Target, the bacterial UPF0102 protein DDZ40_03810: MVPDKRLTGQEGEDRAAIVLKKEGYRIIATNFRSPFGEIDIIAEEDGCLVFVEVKRRKGRTFGTSFEAIDARKKRHIIRSAQVYLKTNRSLGRRVRFDVVGIDGDEVRLIRHAFGEEKG

Starting design, an 82-residue minibinder: SKEFEKAYKEVAKEVLKKFREQKPEILKRGGVFTDDDLADLMDENADLYEKHPNAFTELWKRLRKLKTADAVDKVLESVANQ

Backbone model:
Amino acid sequence: MVPDKRLTGQEGEDRAAIVLKKEGYRIIATNFRSPFGEIDIIAEEDGCLVFVEVKRRKGRTFGTSFEAIDARKKRHIIRSAQVYLKTNRSLGRRVRFDVVGIDGDEVRLIRHAFGEEKG
Amino acid sequence: SKEFEKAYKEVAKEVLKKFREQKPEILKRGGVFTDDDLADLMDENADLYEKHPNAFTELWKRLRKLKTADAVDKVLESVANQ
């Protein structure tokens, strides 16, 4: 059960997907690339299309590192989500942006981590 | 096709224009062209994605392989001035 080596960044995304499934999400896609950036996980929860960013915590600070996604990164994620919605004929769907934070063995899900700004 | 080639050149011209506005700042950081720099550049030109999605996407595929601002400038200039 326990892997022979420590989790990598990509293994962290796999663990995030496992946690999301346990939380009732249905995984639709992973590692979606667009000209405006990458979306780590695309999922569905209760009819809502969810775009998920997986982040490792900055281990040296006591603050909540996950609230520190800067506006630049948020815009890239939102624009990439718009590409997904257009190409998958989902423009009318309810959408949400979540974050999964990984700190060693601990995984934390933050629903509604940020909202869509004007697109 | 010739239609694609025209769009590709036009997209490159507009992207180059915007890139050269940002290039001095990138050079001040040592000239490394990051994934975030690429995403910003493409975001500033998002209207071109709506107009010429295939040409925009093909340019992006080429630019994402580049690691320095000077390499990006050279590729954009080469395409823009064909």

The site joins two parts of the target. A loop carrying P35 and F36, flanked by strand residues R33, S34 and G37, offers a hydrophobic patch. Beside it, a largely basic helical surface presents R72, R75, H76, R79, Q82, V83 and K86. The binder meets them with helices 2 and 3. All structures and binding outcomes here are computer predictions, with nothing measured. Each trial starts from the parent, the best design so far, and every replacement is in the binder.

Trial 1 makes F56Q in helix 3, where the phenylalanine rests on target P35 and F36. The replacement probably impairs predicted binding. Q56 holds no steady contact, although binder D36 now leans on target R72. A polar amide seems a poor substitute for a ring against this hydrophobic loop.

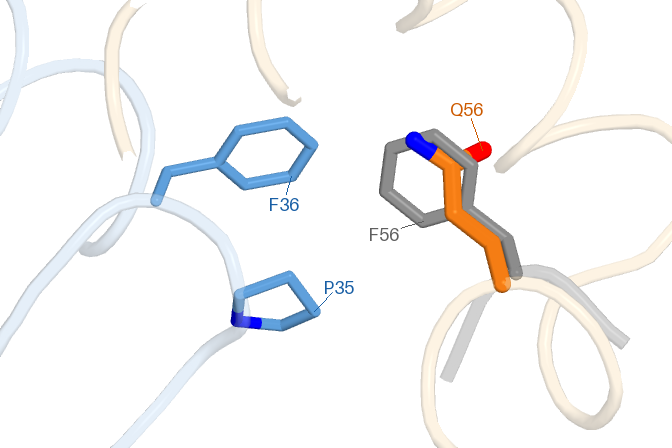
F56Q beside target P35 and F36, with the old side chain gray, the new one orange and target residues blue. Only one of the repeated predictions is pictured each time, with dashes for its possible hydrogen bonds; only those that persist from model to model count as bonds in the text.

Trial 2 combines D36E, D43Y and W60F. In helix 2, D36 grazes target R72, K73 and H76, and D43 forms salt bridges with R75 and R79; in helix 3, W60 covers target R33, S34 and P35. The modelled outcome for engagement is a loss. The binder sits differently, with E36 pairing with target R79, Y43 against F36, Q82, V83 and K86, and F60 without a steady partner. Losing both the D43 charge and the broad indole may release the original pose.

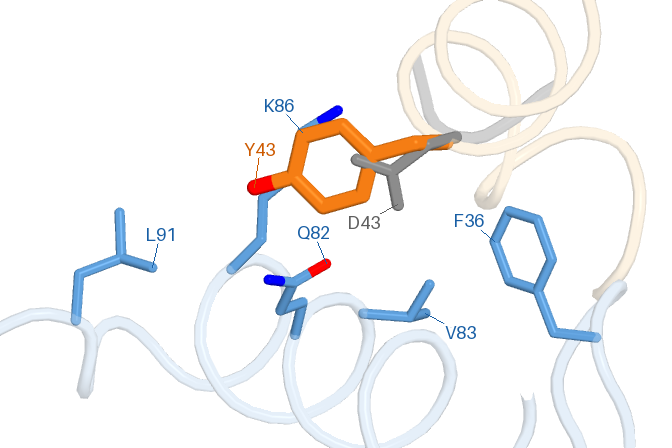
D43Y near target F36, Q82, V83 and K86, with the old binder laid onto the new pose.

Trial 3 makes A46I, Y49K and W60V. A46 and Y49, both in helix 2, share target F36 and touch R79 and V83 respectively, while W60 lies over target R33 to P35. Predicted affinity turns out far lower, and the binder cannot be placed reliably. Removing two aromatics and adding a positive charge near a basic surface could both contribute.

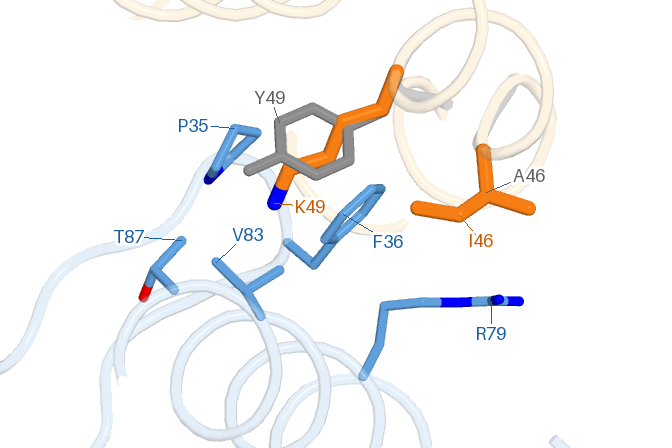
Y49K and A46I, overlaid on the parent's pose, near target F36, R79 and V83.

Trial 4 makes D36K, reversing a charge that only brushes target R72, K73 and H76. From what the model says, this likely diminishes binding greatly. No dependable arrangement emerges. Charges act at a distance, so lysine may be repelled where aspartate is attracted, even with little direct contact.

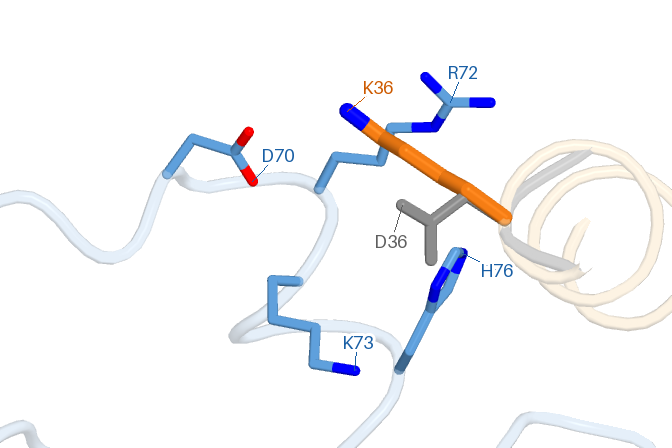
D36K, overlaid on the parent's pose, near target D70, R72, K73 and H76.

Trial 5 makes R64K in helix 3, where the arginine lies close to the like-charged target R33. Computed binding is essentially unaltered, and the parent stays. K64 remains near R33, presumably leaving the electrostatics much as they are.

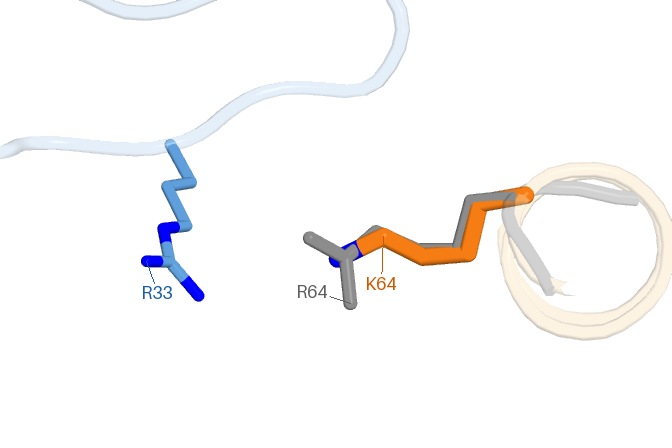
R64K beside target R33.

Trial 6 brings N54D in helix 3, T68S in a loop and K74D in helix 4, none at a position in steady contact with the target. Together they probably make little difference to predicted binding, and are not kept. The new residues also stay clear of the target, which may explain the tolerance.

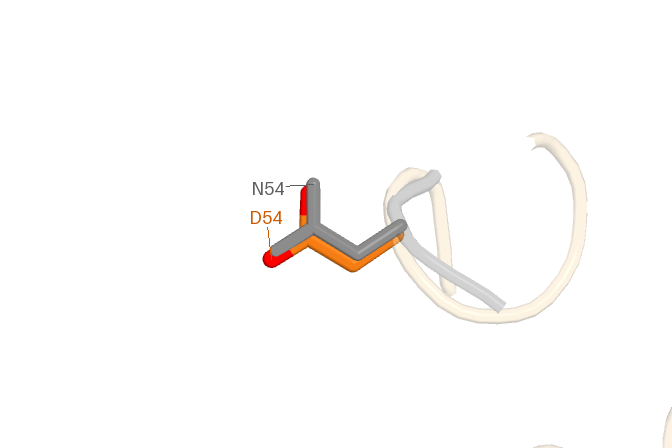
N54D, with no target residue close enough to draw.

Trial 7 combines M42Y, W60F and R64W. M42, in helix 2, presses on target P35 and F36, W60 spans target R33 to P35, and R64 neighbors R33. The predicted outcome is a large loss of engagement, with no well-defined complex. Two enlarged side chains and a smaller one may spoil the fit around the loop, but their effects cannot be separated.

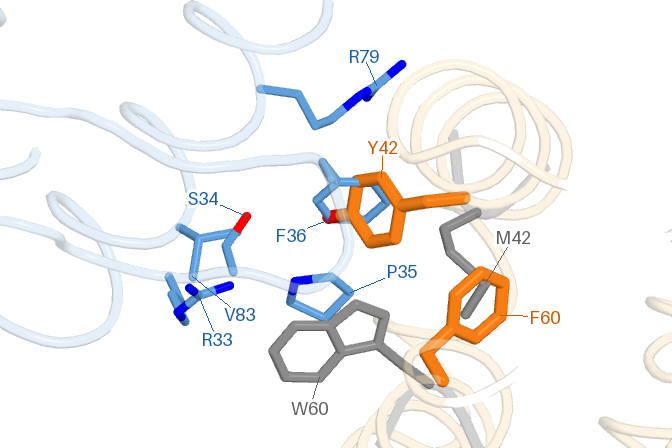
M42Y and W60F, overlaid on the parent's pose, near target R33, S34, P35 and F36.

Trial 8 makes A39G, A46V and R64A. A39, in helix 2, touches target F36 and H76, A46 touches F36 and R79, and R64 sits by R33. Expected affinity comes out much lower, and the binder's position is uncertain. Glycine and valine both favor helices less than alanine does, so helix 2 may suffer.

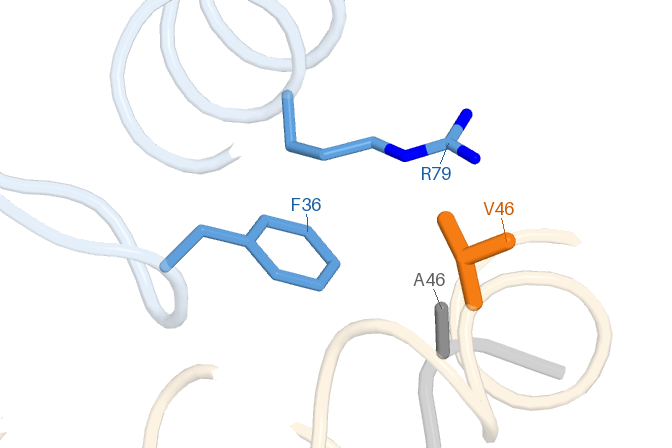
A46V beside target F36 and R79.

Trial 9 makes A39R, D43E and Y49Q. The old residues meet target F36 and H76, R75 and R79, and F36 and V83, respectively. According to the model, the set likely diminishes binding sharply, leaving no trustworthy placement. An arginine facing the basic helix and the loss of a ring beside F36 are both plausible causes.

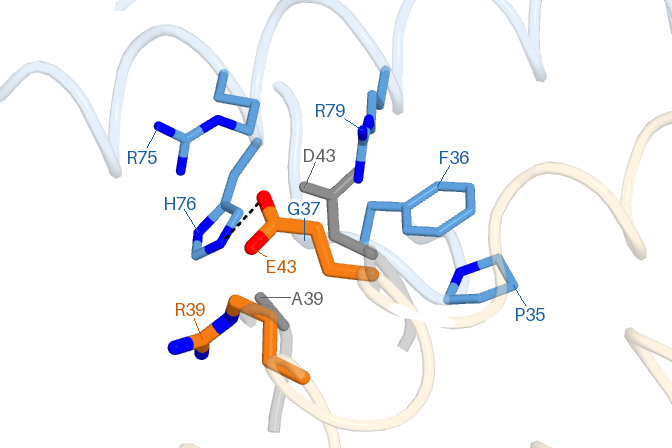
D43E and A39R near target F36, R75, H76 and R79.

Trial 10 combines D36Y, M42L and Y49F. D36 skims target R72, K73 and H76, while M42 and Y49 share target F36 and reach P35 and V83 respectively. The computation gives far weaker binding and no settled pose. Two replacements look conservative, which casts suspicion on the lost charge at binder position 36, but the trial does not isolate it.

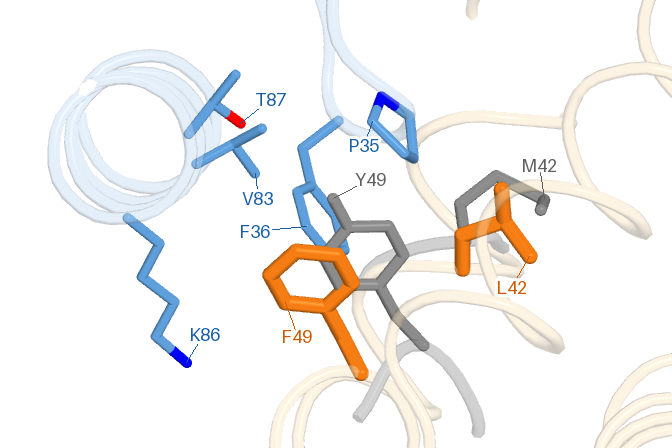
Y49F and M42L near target P35, F36, V83 and K86.

Trial 11 makes D36S alone, at the fringe of target R72, K73 and H76. It probably impairs modelled binding severely, and no reliable complex results. Serine is small and neutral, so crowding or repulsion is an unlikely cause. Taken with D36K, this suggests that the negative charge itself matters.

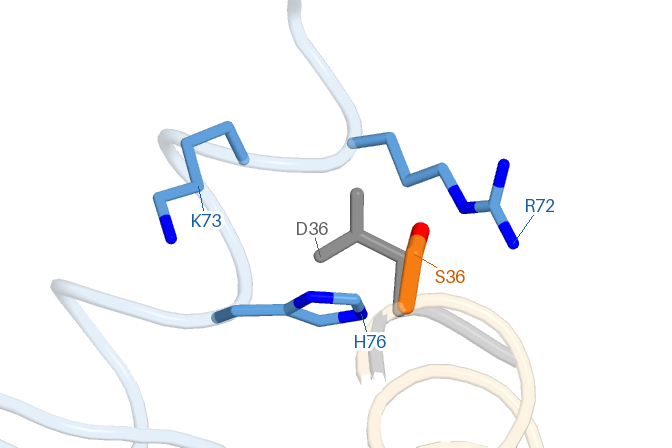
D36S, overlaid on the parent's pose, near target R72, K73 and H76.

Trial 12 makes D36E, A39G and F56Y. D36 borders target R72, K73 and H76, A39 meets F36 and H76, and F56 meets P35 and F36. The outcome for predicted engagement is a loss. E36 rests against target R72 with a backbone hydrogen bond, Y56 keeps the loop contacts, and G39 scarcely reaches its former partners. Thinner packing at position 39 may be responsible, though the other replacements could contribute.

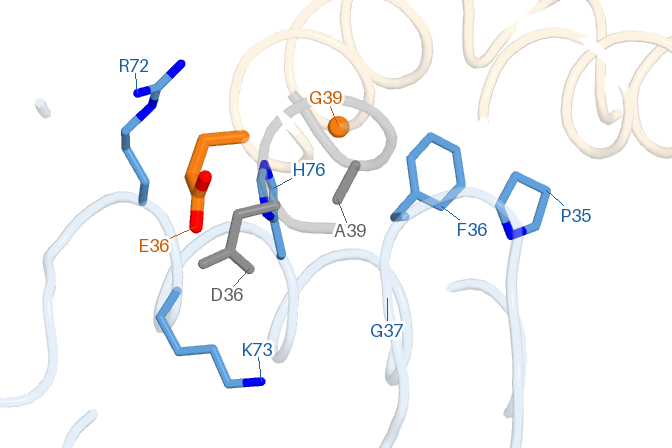
D36E and A39G near target F36, R72, K73 and H76.

Trial 13 combines M42V, D43S and W60F. M42 lies on target P35 and F36, D43 pairs with R75 and R79, and W60 covers R33 to P35. Computed affinity turns out far lower, without a credible docking position. All three side chains shrink, plausibly giving up loop coverage and salt bridges at once.

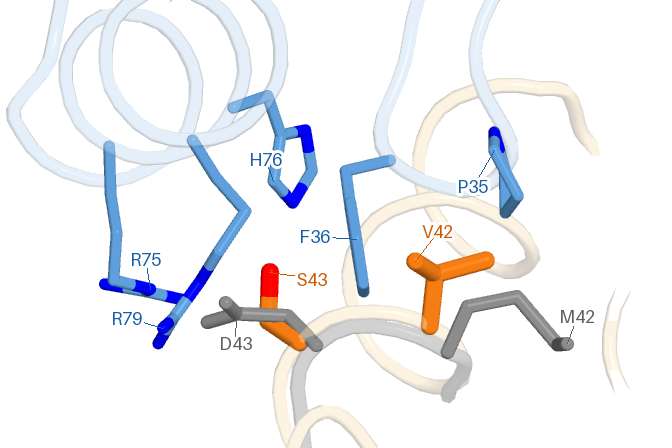
M42V and D43S, overlaid on the parent's pose, near target P35, F36, R75 and R79.

Trial 14 makes A39I, where the alanine's methyl group touches target F36 and H76. From what the model says, this likely enhances binding, and the variant becomes the parent. I39 keeps both contacts and adds target G37, while binder D43 gains a backbone hydrogen bond to R79. The larger hydrophobic side chain seems to fill space between the target's loop and helix.

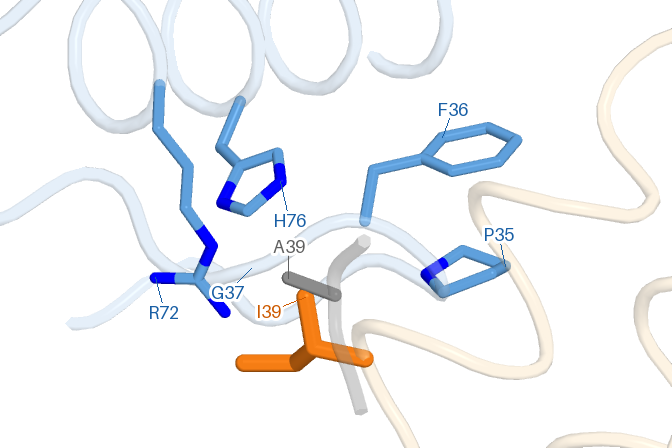
A39I among target P35, F36, G37, R72 and H76.

Trial 15 makes I39N, P53I and R64Q. I39 sits against target F36, G37 and H76, P53 in helix 3 has no steady contact, and R64 is near R33. Computed binding is much weaker. N39 still meets F36 and H76 and hydrogen-bonds to the G37 backbone, I53 has no steady partner, and Q64 grazes R33. Binder D40 and D43 gain contacts along the target helix, but D43 loses its backbone bond to R79. A polar group at position 39 may cost more in shed water than its hydrogen bond repays, though it is not tested alone.

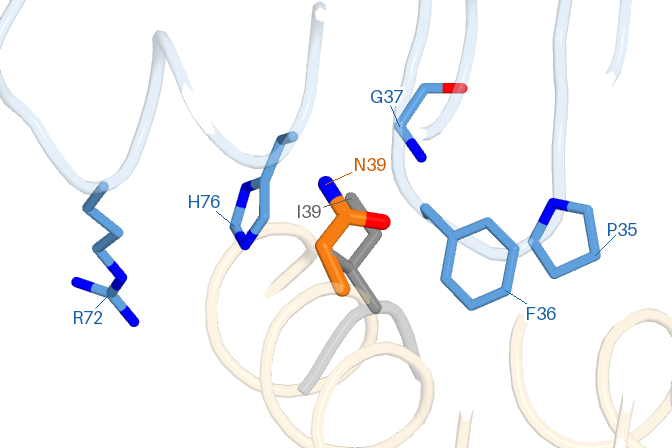
I39N among target P35, F36, G37, R72 and H76.

Trial 16 makes K6A in helix 1, where the lysine has no lasting contact with the target. It probably makes no real difference to predicted binding and is not carried forward. A6 has no partner either, as expected for a position outside the interface.

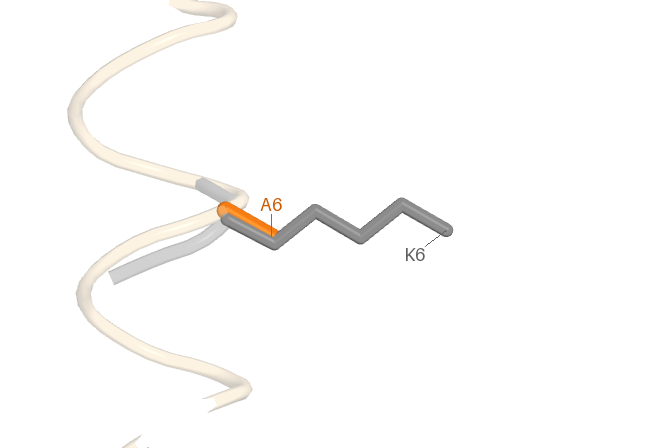
K6A, with no target residue close enough to draw.

Trial 17 combines D40E, Y49Q and F56L. D40, in helix 2, forms a salt bridge with target R72, Y49 touches F36 and V83, and F56 touches P35 and F36. The modelled outcome is a large loss of engagement, with the binder's placement unresolved. Stripping two rings from around F36 is a likely reason, and the longer acid may add to it.

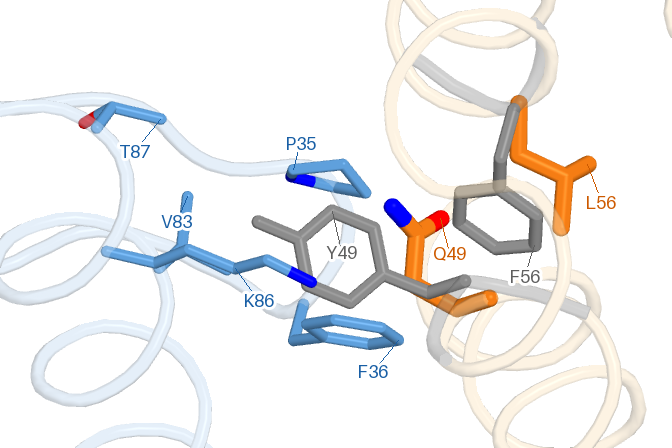
Y49Q and F56L, overlaid on the parent's pose, near target P35, F36, V83 and K86.

Trial 18 makes A46W, N54D and D73E. In this parent A46 touches only target F36, while N54 and D73, the latter in helix 4, have no steady contact. Predicted affinity turns out higher, and all three replacements pass into the parent. W46 stretches across target F36, R79 and Q82, whereas D54 and E73 stay off the interface. The contacts point to the indole, although this trial alone cannot assign the gain.

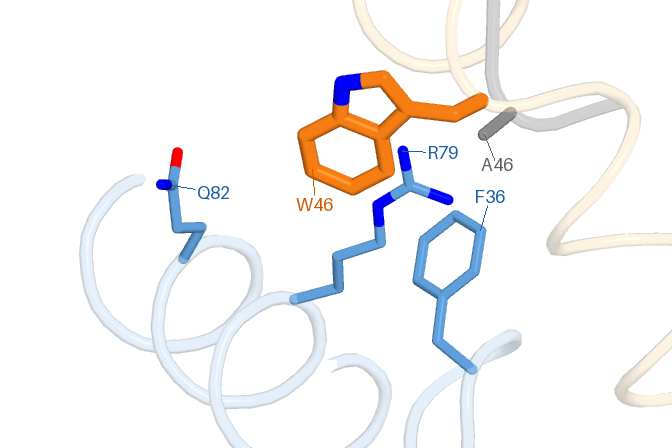
A46W beside target F36, R79 and Q82.

Trial 19 makes W46Q, replacing the ring that lies on target F36, R79 and Q82. The model indicates that this likely diminishes binding, so W46 stays. Q46 retains F36 and R79 but not Q82. Binder P53 loses its contact with target K86, while binder E50 gains a salt bridge to that lysine. This single replacement supports the idea that tryptophan's broad surface is useful here.

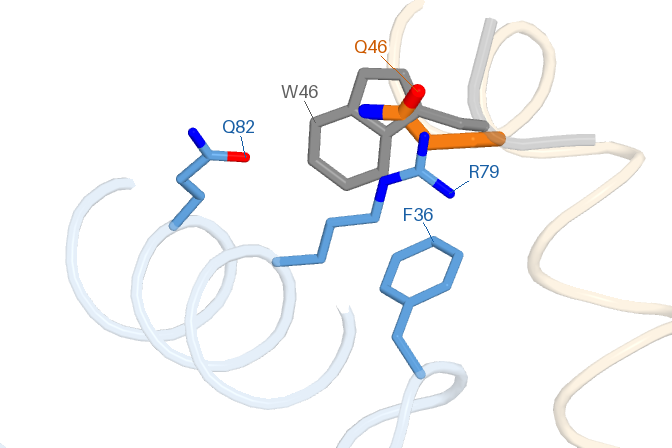
W46Q beside target F36, R79 and Q82.

The best design overall comes from trial 18 and carries A39I, A46W, N54D and D73E. It is predicted to bind far better than the start, with a confidently modelled interface.

Final design: SKEFEKAYKEVAKEVLKKFREQKPEILKRGGVFTDDDLIDLMDENWDLYEKHPDAFTELWKRLRKLKTADAVEKVLESVANQ

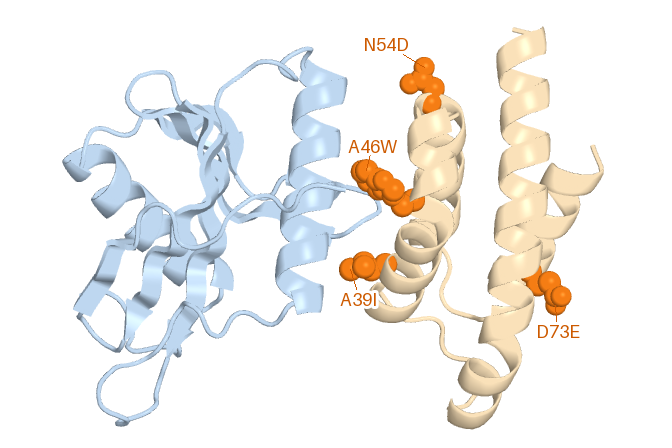
The whole final complex, with the target pale blue, the binder pale orange and side chains that differ from the start as orange spheres.

The predictions favor a binder that surrounds target P35 and F36 with hydrophobic side chains. That means isoleucine at binder position 39, between target F36, G37 and H76, and a broad aromatic at 46, reaching R79 and Q82. Phenylalanine suits position 56. M42, Y49 and W60 complete the cover and appear worth keeping, though they are only ever replaced in combination.

They also favor acids facing the target's basic helix: binder D40 for R72, D43 for R75 and R79, and D36, which matters despite its faint contact. Positions 6, 54, 68, 73 and 74 appear tolerant of the replacements tried, and 64 accepts lysine. The changes to avoid are removing the negative charge at binder position 36, putting polar side chains at 39, 46, 49 or 56, and trimming the rings that cover the target's loop.